# Design review: a nanobody against the putative ribosomal protein YlxQ

The starting design was a 119-residue nanobody (VHH) modelled against YlxQ, a putative ribosomal protein from Clostridia. All structures and binding outcomes here are computational predictions, and none comes from an assay.

Target sequence, possibly a single domain: MNNMKNIYSLLGISQKAGKVVSGETKTEWAVRRGKVNLVIIAADSSENTIKKFITLCQNYNVEYRVFGEKDKIGHSIGKNRRAVIAISDPNLTKVIIAKIDSKQFC

Starting nanobody: QVQLQESGGGLVQAGGSLRLSCAASGSRFIILPTGWYRQAPGKLRELVAAIFGGDRTKYADSVKGRFTISRDNAKNTVYLQMNSLKAEDTAVYYCNANAYVNGRAENYWGQGTQVTVSS

Structure prediction before any mutation:
């Protein structure tokens, strides 16, 4: 419970630091231009959106995670529903990944 | 709703190989973090291997160098390649996917596939 809040809070901190790109079009462009370190794809996104962004990130060698829900991701950064966001900071990326992965496979 | 089905288990001689598959059924593509667990009779279930987003992997020490987890996006399937099998690898193997739905972490489990390694 608390660890889920911590991940969304880190997204909010990243937004306040000016380190978030949000939305499918802007995120795709940022990945292609090498501007982001981590893409987060909401787990309740359409199958096509998830496949598109996983393939895109693999092609451009960008880290990605399928995590969370569109409504909660958007809310965490002060916006409406967001299927896709990206983090443009290496240190925030490492912390966010560590938090997400620490919940997996205990 | 995600349902997982393991396959590829069976009887194999020590030193042999098997490849387990974990496929999702339903309308949802399985790209969630996926782990393979195993449970031998009378023992606790243990994590054997996991694949995270970005294709990062993790292995139990007892299987490092012998087992490889991988994902095939075209087939919506996660694999566990098991080489140099030993009697101690005998167990029911389960795949587990983790999803964050409705603000909660949800775990999906397959029914399991038996792996038996004979001398």
């Amino acid at each position: 419970m608390n660890n889920m809040k911590n991940i969304y809070s880190l997204l909010g901190i990243s937004q306040k630091a000016g380190k978030v790109v949000s939305g499918e079009t802007k995120t795709e462009w940022a990945v292609r231009r090498g501007k982001v370190n981590l893409v987060i794809i909401a787990a309740d996104s359409s199958e096509n959106t998830i496949k598109k962004f996983i393939t895109l990130c693999q092609n451009y060698n960008v880290e990605y995670r399928v995590f969370g829900e569109k409504d909660k991701i958007g809310h965490s950064i002060g916006k409406n529903r967001r299927a896709v966001i990206a983090i443009s900071d290496p240190n925030l990326t490492k912390v966010i990944i560590a938090k997400i992965d620490s919940k997996q496979f205990c | 709703q995600v349902q997982l089905q393991e396959s590829g288990g069976g009887l194999v001689q020590a030193g042999g190989s098997l490849r387990l598959s974990c496929a999702a059924s339903g309308s949802r593509f399985i790209i969630l973090p996926t782990g393979w667990y195993r449970q031998a009779p009378g023992k606790l279930r243990e994590l054997v291997a996991a694949i995270f987003g970005g294709d990062r992997t993790k292995y139990a020490d007892s299987v490092k160098g012998r087992f490889t987890i991988s994902r095939d996006n075209a087939k919506n399937t996660v694999y566990l390649q098991m080489n140099s099998l030993k009697a101690e690898d005998t167990a029911v193997y389960y795949c587990n996917a983790n999803a964050y739905v409705n603000g909660r972490a949800e775990n999906y489990w397959g029914q399991g596939t038996q792996v038996t390694v004979s001398s």

Numbering runs sequentially along each chain and follows no antibody scheme.

In CDR1, Phe29 lay against target Glu47 and Lys51, and Ile31 against target Ile54. Binder Pro33, Leu47, Ala50 and Phe52 gathered around target Phe105. In CDR2, the backbones of Gly53 and Gly54 hydrogen-bonded to target Arg65 and Tyr64, Asp55 bonded to target Gln58, and Arg56 formed a salt bridge with target Asp101. In CDR3, Tyr100 rested on target Met4 and the Asn102 backbone bonded to target Glu69.

Each round made substitutions in the parent sequence, the best nanobody up to that point, and was judged against it.

## CDR1 and the CDR2 turn

In round 1, the mutant Phe29Leu + Ile31Thr + Asn96Asp was predicted to be strongly affinity-reducing. No reliable binding mode emerged. Leucine offers less surface than phenylalanine to target Glu47 and Lys51, threonine is a more polar partner for target Ile54, and aspartate adds a charge near target Phe105. Any of these might have contributed.

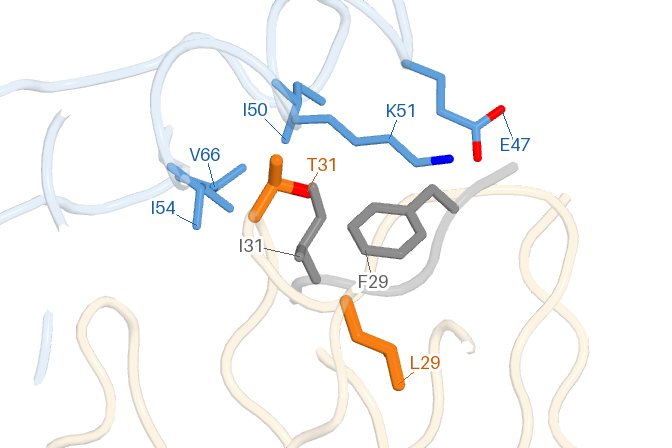
Ile31Thr and Phe29Leu, laid onto the parent's pose near target Glu47, Lys51 and Ile54, with old side chains gray, new ones orange and target residues blue. The close-ups each come from a single predicted structure, whose polar contacts are dashed; only those that persist from model to model count as bonds in the text.

In round 2, Leu32Tyr + Gly35Ser + Gly54Met was a predicted loss for binding. Binder positions 32 and 35 had little target contact before or after. Met54 spread over target residues Asn61 to Tyr64, with a backbone bond to Glu63 replacing glycine's bond to Tyr64. Binder Ile30 and Ile31 found new packing, but Phe29 left target Lys51 and Pro33 left target Phe105, which may have outweighed the additions.

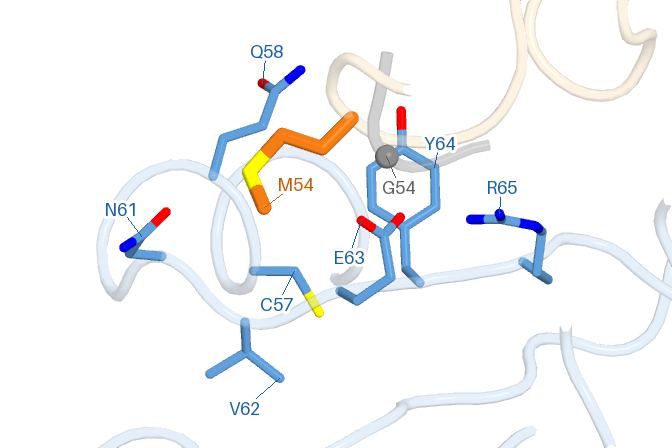
Gly54Met beside target Asn61, Val62, Glu63 and Tyr64.

Once Arg28Ile + Gly53Tyr + Tyr100Thr was introduced in round 3, the nanobody was expected to bind far more weakly. It could not be placed with confidence. A bulky ring at binder position 53 could have crowded the backbone bond to target Arg65, although the loss of Tyr100's ring on target Met4, or of Arg28's charge near target Glu47, might also have mattered.

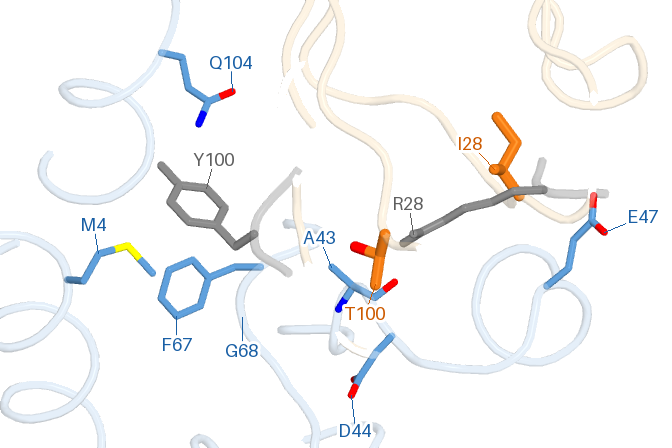
Tyr100Thr and Arg28Ile, laid onto the parent's pose near target Met4, Asp44 and Glu47.

Round 4's mutant, Phe29Tyr + Gly54Asn + Val101Leu, was classed as sharply affinity-reducing in the prediction, and its orientation was uncertain. Binder Val101 had only grazed target Glu69, whereas Phe29 and Gly54 had made definite contacts. Glycine tolerates backbone angles that other residues resist, so the CDR2 turn may have needed it, but Gly54 was never changed alone.

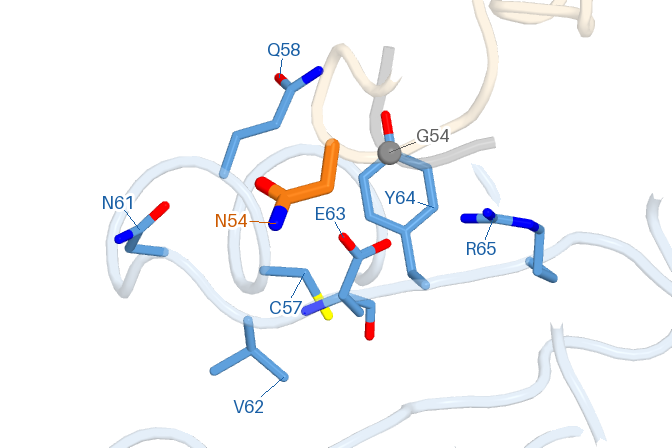
Gly54Asn near target Glu63, Tyr64 and Arg65.

## CDR3 and the target's Val66 to Glu69 stretch

In round 5, Tyr100Gly + Asn102Ser + Gly103His was a computed gain for binding and became the parent sequence. Binder position 100 gave up its packing on target Met4. Ser102 settled against target Gly68, replacing asparagine's backbone bond to Glu69, and His103 only brushed the target. The main change was at the unaltered binder Val101, which now paired backbone to backbone with target Val66 and Gly68 and packed on Phe67. The substitutions together probably let the loop lie along this stretch like an added strand.

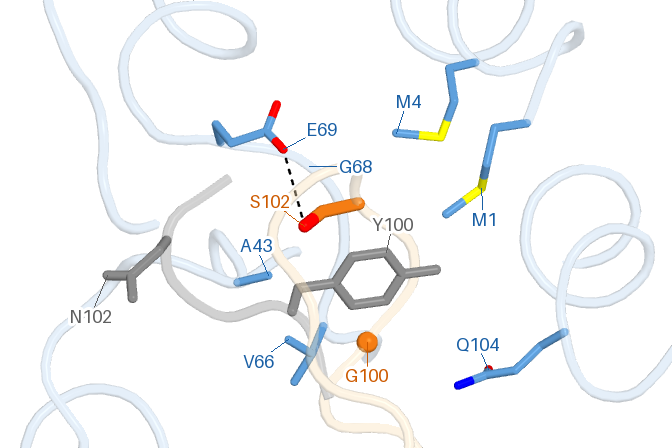
Tyr100Gly and Asn102Ser, with the parent laid onto the new pose near target Met4, Val66, Gly68 and Glu69.

With Arg28Asn + Phe52Ile + Gly100Thr in round 6, the nanobody became a much weaker binder in the model, with no dependable pose. In the parent, Arg28 had formed a salt bridge with target Glu47, and Phe52 had covered target Asp101 and Phe105. The variant removed that charge and that ring while stiffening CDR3, so the cause could not be narrowed down.

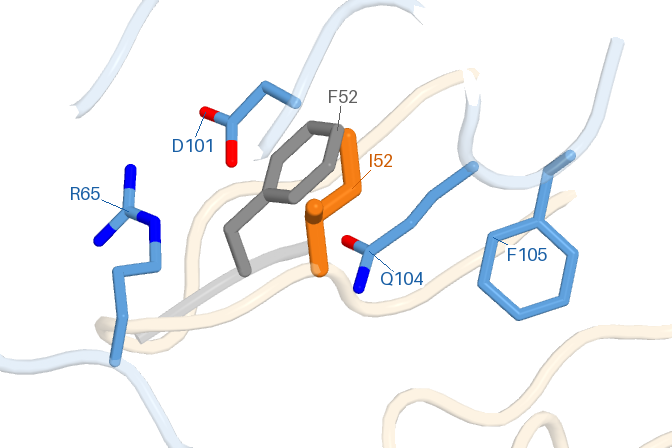
Phe52Ile near target Arg65, Asp101 and Phe105.

The single mutant of round 7, His103Gly, was predicted to be heavily affinity-reducing. The histidine had only skimmed target Met1, Met4, Glu69 and Lys72, and glycine kept no steady contact. Binder Arg28 gained a bond to the target Ser45 backbone, but Val101 lost its pairing with target Val66 and Gly68. Histidine therefore seemed to support the loop's shape more than it gripped the target.

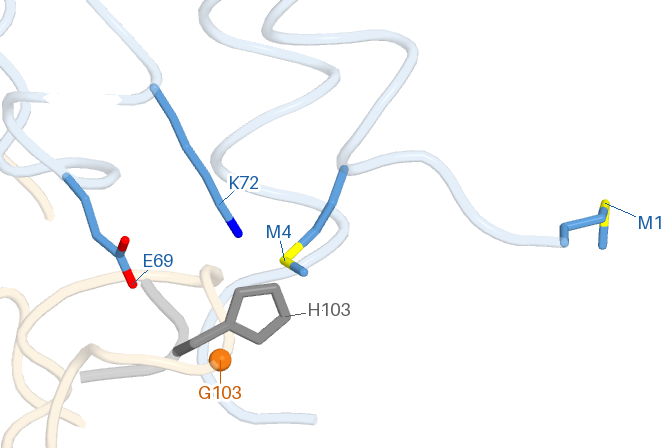
His103Gly near target Met1, Met4, Glu69 and Lys72.

## The patch around target Asp101 and Phe105

In round 8, Phe52Glu was a large predicted loss for binding. The model found no convincing arrangement. The substitution took an aromatic partner from target Phe105 and put a carboxylate near target Asp101, so lost nonpolar packing and charge repulsion were both plausible causes.

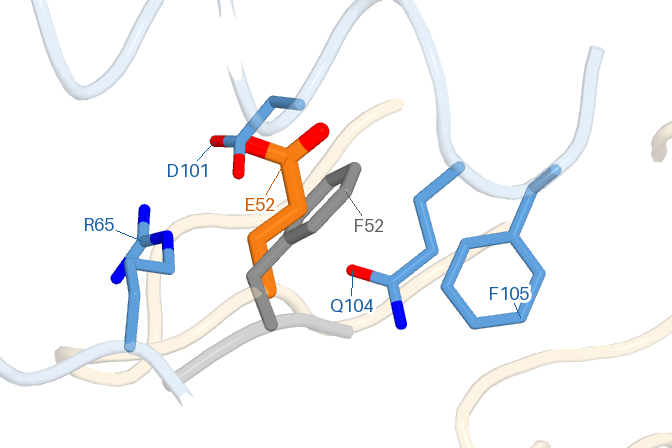
Phe52Glu, laid onto the parent's pose near target Asp101 and Phe105.

After Pro33Arg + Ser102Thr + Arg104His in round 9, the nanobody was predicted to be a far weaker binder, and its placement was unresolved. Binder Pro33 had fitted against target Gln104 and Phe105, where a long, charged arginine would probably be awkward. The other substitutions altered residues resting on target Gly68 and Glu69, so they could have been responsible too.

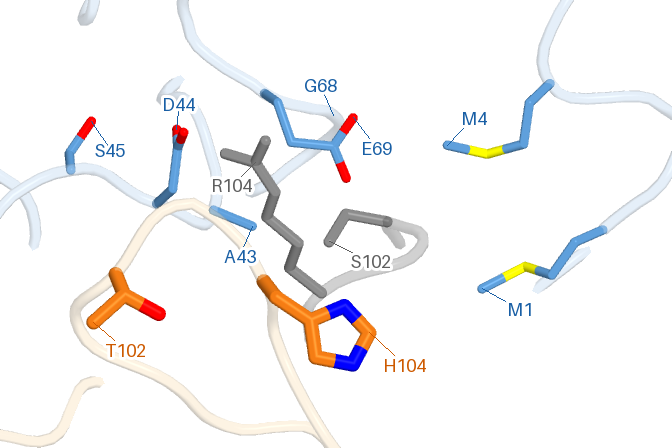
Ser102Thr and Arg104His, laid onto the parent's pose near target Gly68 and Glu69.

Round 10's mutant, Arg56Lys, was computed to be strongly affinity-reducing and gave no trustworthy pose. The arginine had packed on target Asp101 and formed a salt bridge with it, despite the like charge of target Arg65 nearby. Lysine keeps the charge but lacks the flat guanidinium group, suggesting that charge alone was not enough here.

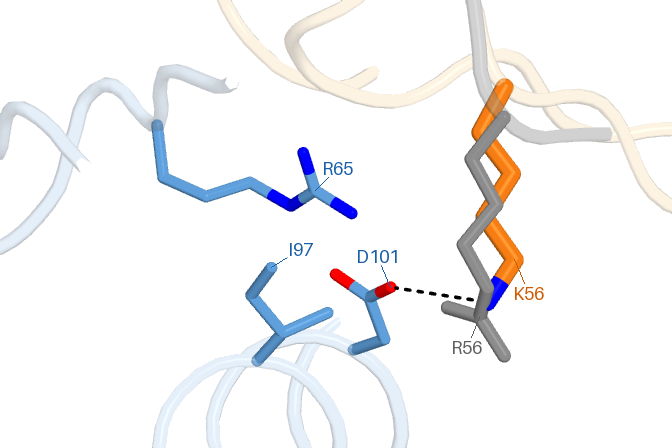
Arg56Lys near target Arg65, Ile97 and Asp101.

## Neighboring positions in CDR3 and CDR2

In round 11, Asn98Gly + Ser102Asn + His103Gly was a modelled loss for binding. Binder position 98 lost its hydrogen bond to target Gln104, and position 102 left target Gly68. Binder Val101 lost its backbone bond to target Val66 and its packing on target Phe67 and Ile100. As in round 7, removing the histidine coincided with a loosened CDR3.

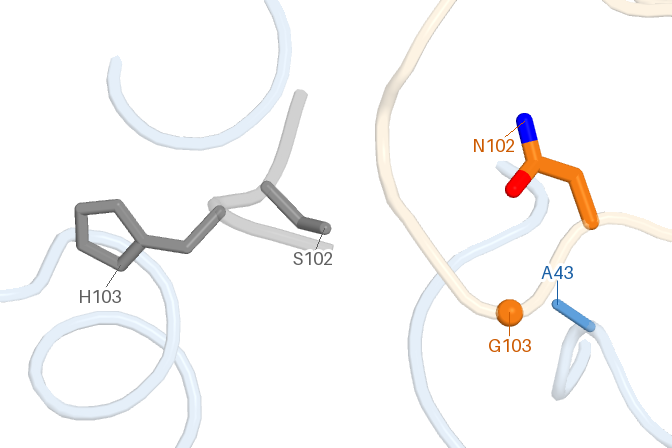
Ser102Asn and His103Gly, with the parent laid onto the new pose near target Ala43.

Once Asp55Asn was introduced in round 12, the nanobody became a tighter binder by prediction, and the substitution was carried forward. Binder Asp55 had by then lost its original bond to target Gln58 and had no steady contact, while Asn55 lightly touched target Glu63. Removing a negative charge near that glutamate may have eased repulsion. Farther away, binder His103 gained packing and a hydrogen bond with target Glu69.

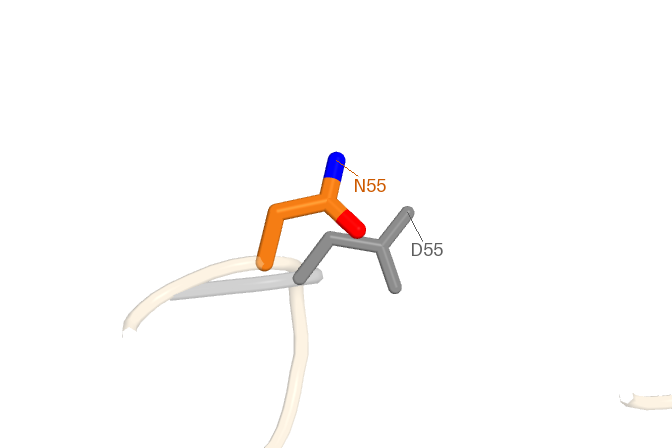
Asp55Asn, with no target residue near enough to be drawn.

The mutant of round 13, Ile51Val, was predicted to be affinity-neutral and was not kept. Both side chains only grazed target Phe105, so trimming a carbon changed little. A new backbone hydrogen bond between binder Asn98 and target Gln104 brought no evident benefit.

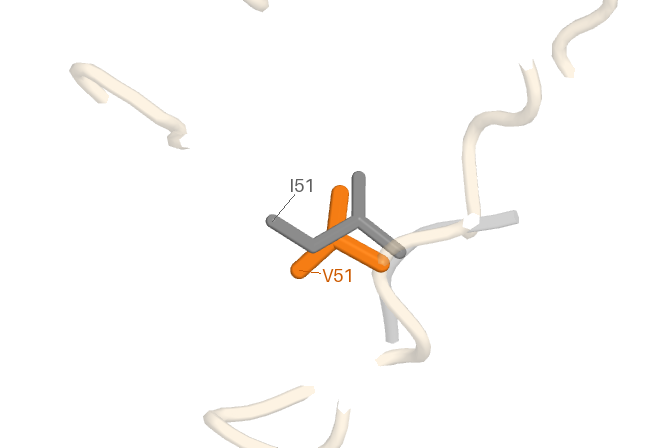
Ile51Val, with no target residue within drawing range.

In round 14, Phe52Pro was a severe loss for predicted binding. Proline still packed on target Asp101 and Phe105, and also reached Arg65. However, binder Arg56 abandoned target Asp101 for Glu63, and binder Val101 lost its bond to target Val66. The phenylalanine may have helped position its neighbors, a job that a small ring with a constrained backbone could not do.

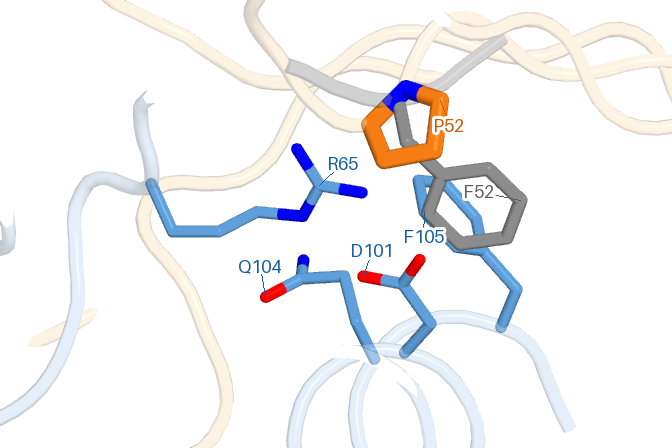
Phe52Pro beside target Arg65, Asp101 and Phe105.

With Arg56Ser in round 15, the nanobody was expected to be a weaker binder. Serine hydrogen-bonded to target Glu63 in place of the salt bridge and packing with target Asp101, and binder His103 lost hold of target Glu69. Both replacements tried at this position pointed to a preference for arginine, though the contacts did not explain why lysine had cost more than serine.

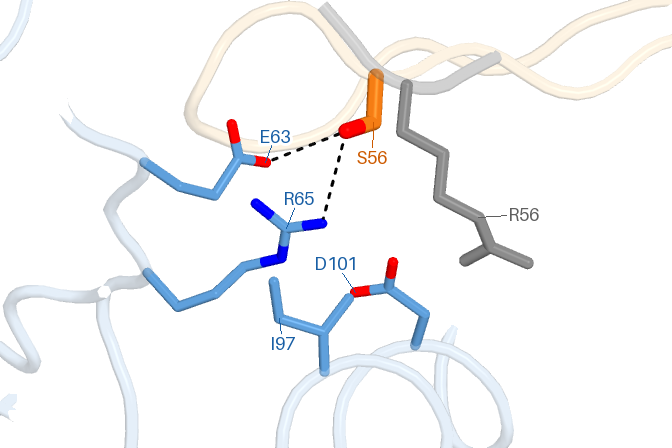
Arg56Ser near target Glu63, Arg65 and Asp101.

## CDR3 and the surrounding target surface

Round 16's mutant, Pro33Leu + Val101Trp + His103Ile, was computed to be sharply affinity-reducing. Binder Leu33 kept proline's contacts with target Gln104 and Phe105. Trp101 preserved the backbone pairing and reached target Asn3 and Ile7, though it left Gln104. Ile103 packed on target Met1 and Met4 and bonded to target Glu69 through its backbone. These largely intact contacts did not account for so large a drop.

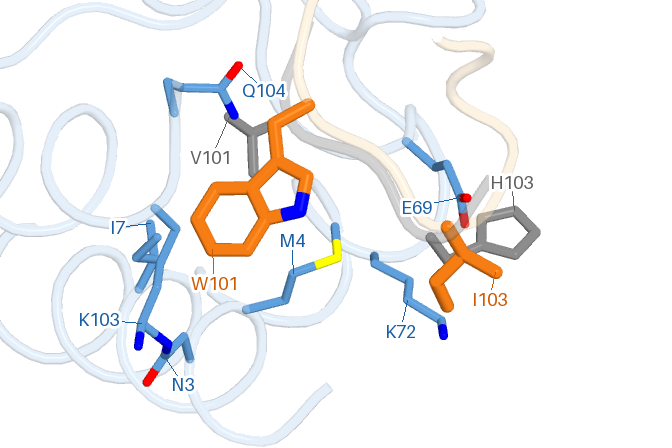
Val101Trp and His103Ile near target Asn3, Met4, Ile7 and Glu69.

In round 17, Ala105Val was a predicted loss for binding. Neither side chain made steady contact with the target, yet binder Val101 lost its backbone bond to target Val66. The branched valine probably acted indirectly, by changing the conformation of CDR3.

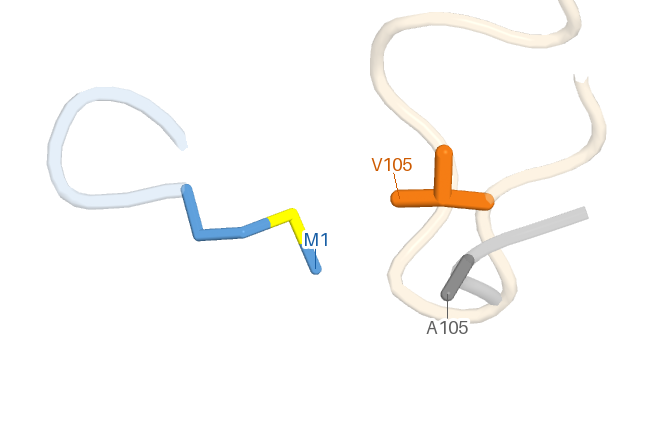
Ala105Val near target Met1.

Once Arg28Asn + Asn98Tyr + Gly100Tyr was introduced in round 18, the nanobody became a weaker binder in the model. The pose shifted, and binder Val101 came away from target Val66, Phe67 and Gly68. Tyr98 gained packing on target Gln104 and Phe105, but Tyr100 only brushed target Ala43, and Asn28 lost arginine's bond to the target Ser45 backbone. The new pose apparently offered too little to replace the backbone pairing.

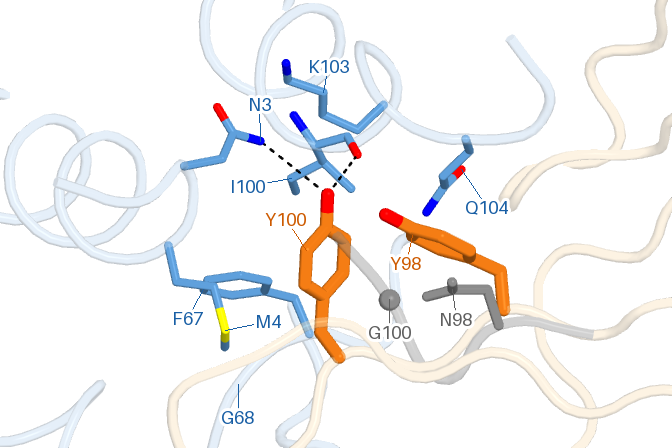
Gly100Tyr and Asn98Tyr, with the parent laid onto the new pose near target Met4, Phe67 and Gln104.

In round 19, the mutant Asn98Tyr + Gly100Tyr + Ala105Val was predicted to be affinity-enhancing and was adopted. Again the pose shifted and binder Val101 lost its pairing, but this time more took its place. Tyr98 packed on target Gln104 and Phe105 and hydrogen-bonded to the Phe105 backbone. Tyr100 packed on target Glu47 and Ile50 and bonded to the backbones of target Ser45 and Glu47, using both its ring and its polarity. Binder Arg28 formed a salt bridge with target Glu47, Leu32 met target Val66, and His103 bonded to the target Asp44 backbone.

Binder Val105 only grazed the target and had been unfavorable alone. Since this variant differed from round 18 both in having Val105 and in keeping Arg28, neither could take sole credit.

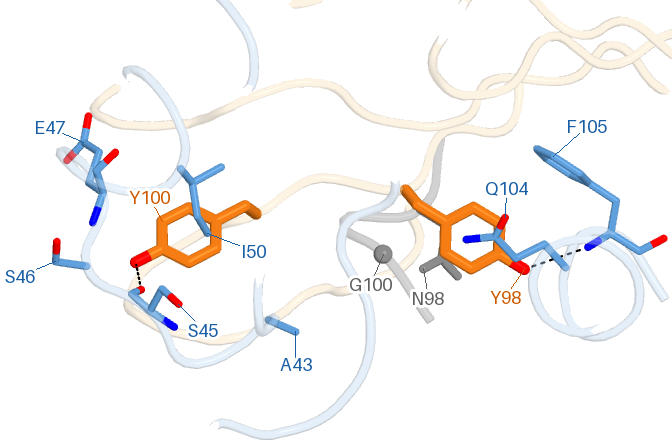
Gly100Tyr and Asn98Tyr, with the parent laid onto the new pose near target Ser45, Glu47, Ile50, Gln104 and Phe105.

## The complex as a whole

The round 19 design was the best overall, with a confidently modelled interface and far better predicted binding than the start. It carried Asp55Asn + Asn98Tyr + Asn102Ser + Gly103His + Ala105Val. Binder position 100 had returned to tyrosine, now facing target Glu47 and Ile50 instead of Met4.

Final nanobody: QVQLQESGGGLVQAGGSLRLSCAASGSRFIILPTGWYRQAPGKLRELVAAIFGGNRTKYADSVKGRFTISRDNAKNTVYLQMNSLKAEDTAVYYCNAYAYVSHRVENYWGQGTQVTVSS

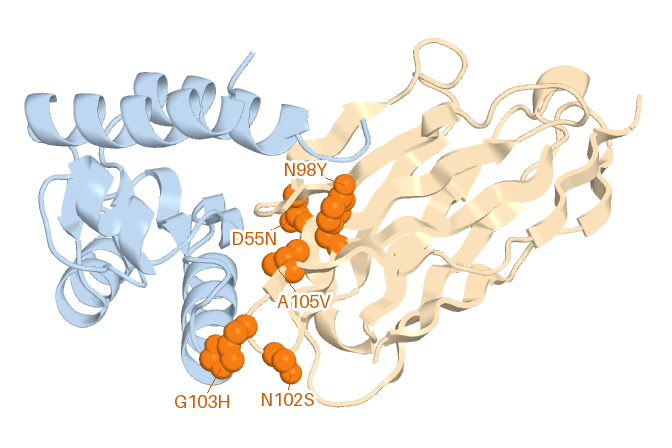
The whole final complex, with the target pale blue, the binder pale orange and side chains that differ from the start as orange spheres.

## What this target wants from a binder

The predictions favored a nonpolar, aromatic enclosure for target Phe105, supplied by binder Pro33, Tyr37, Leu47, Ala50, Phe52 and Tyr98. Single substitutions gave the firmest support to phenylalanine at binder position 52 and arginine at 56, both against target Asp101. Neutral asparagine was preferred to aspartate at binder position 55.

On the target's Asp44 to Lys51 stretch, the best model used binder Arg28 for charge pairing, Ile30 for nonpolar packing, and Tyr100 and His103 for packing and hydrogen bonds to the target backbone. The support for Arg28, Pro33, Gly53, Gly54 and the CDR3 tyrosines was less direct, because they were only changed in combination.

The predictions argued against glutamate or proline at binder position 52, lysine or serine at 56, and glycine at 103. They also disfavored giving up CDR3's backbone pairing with target Val66 and Gly68, except where a new pose supplied packing and hydrogen bonds to replace it.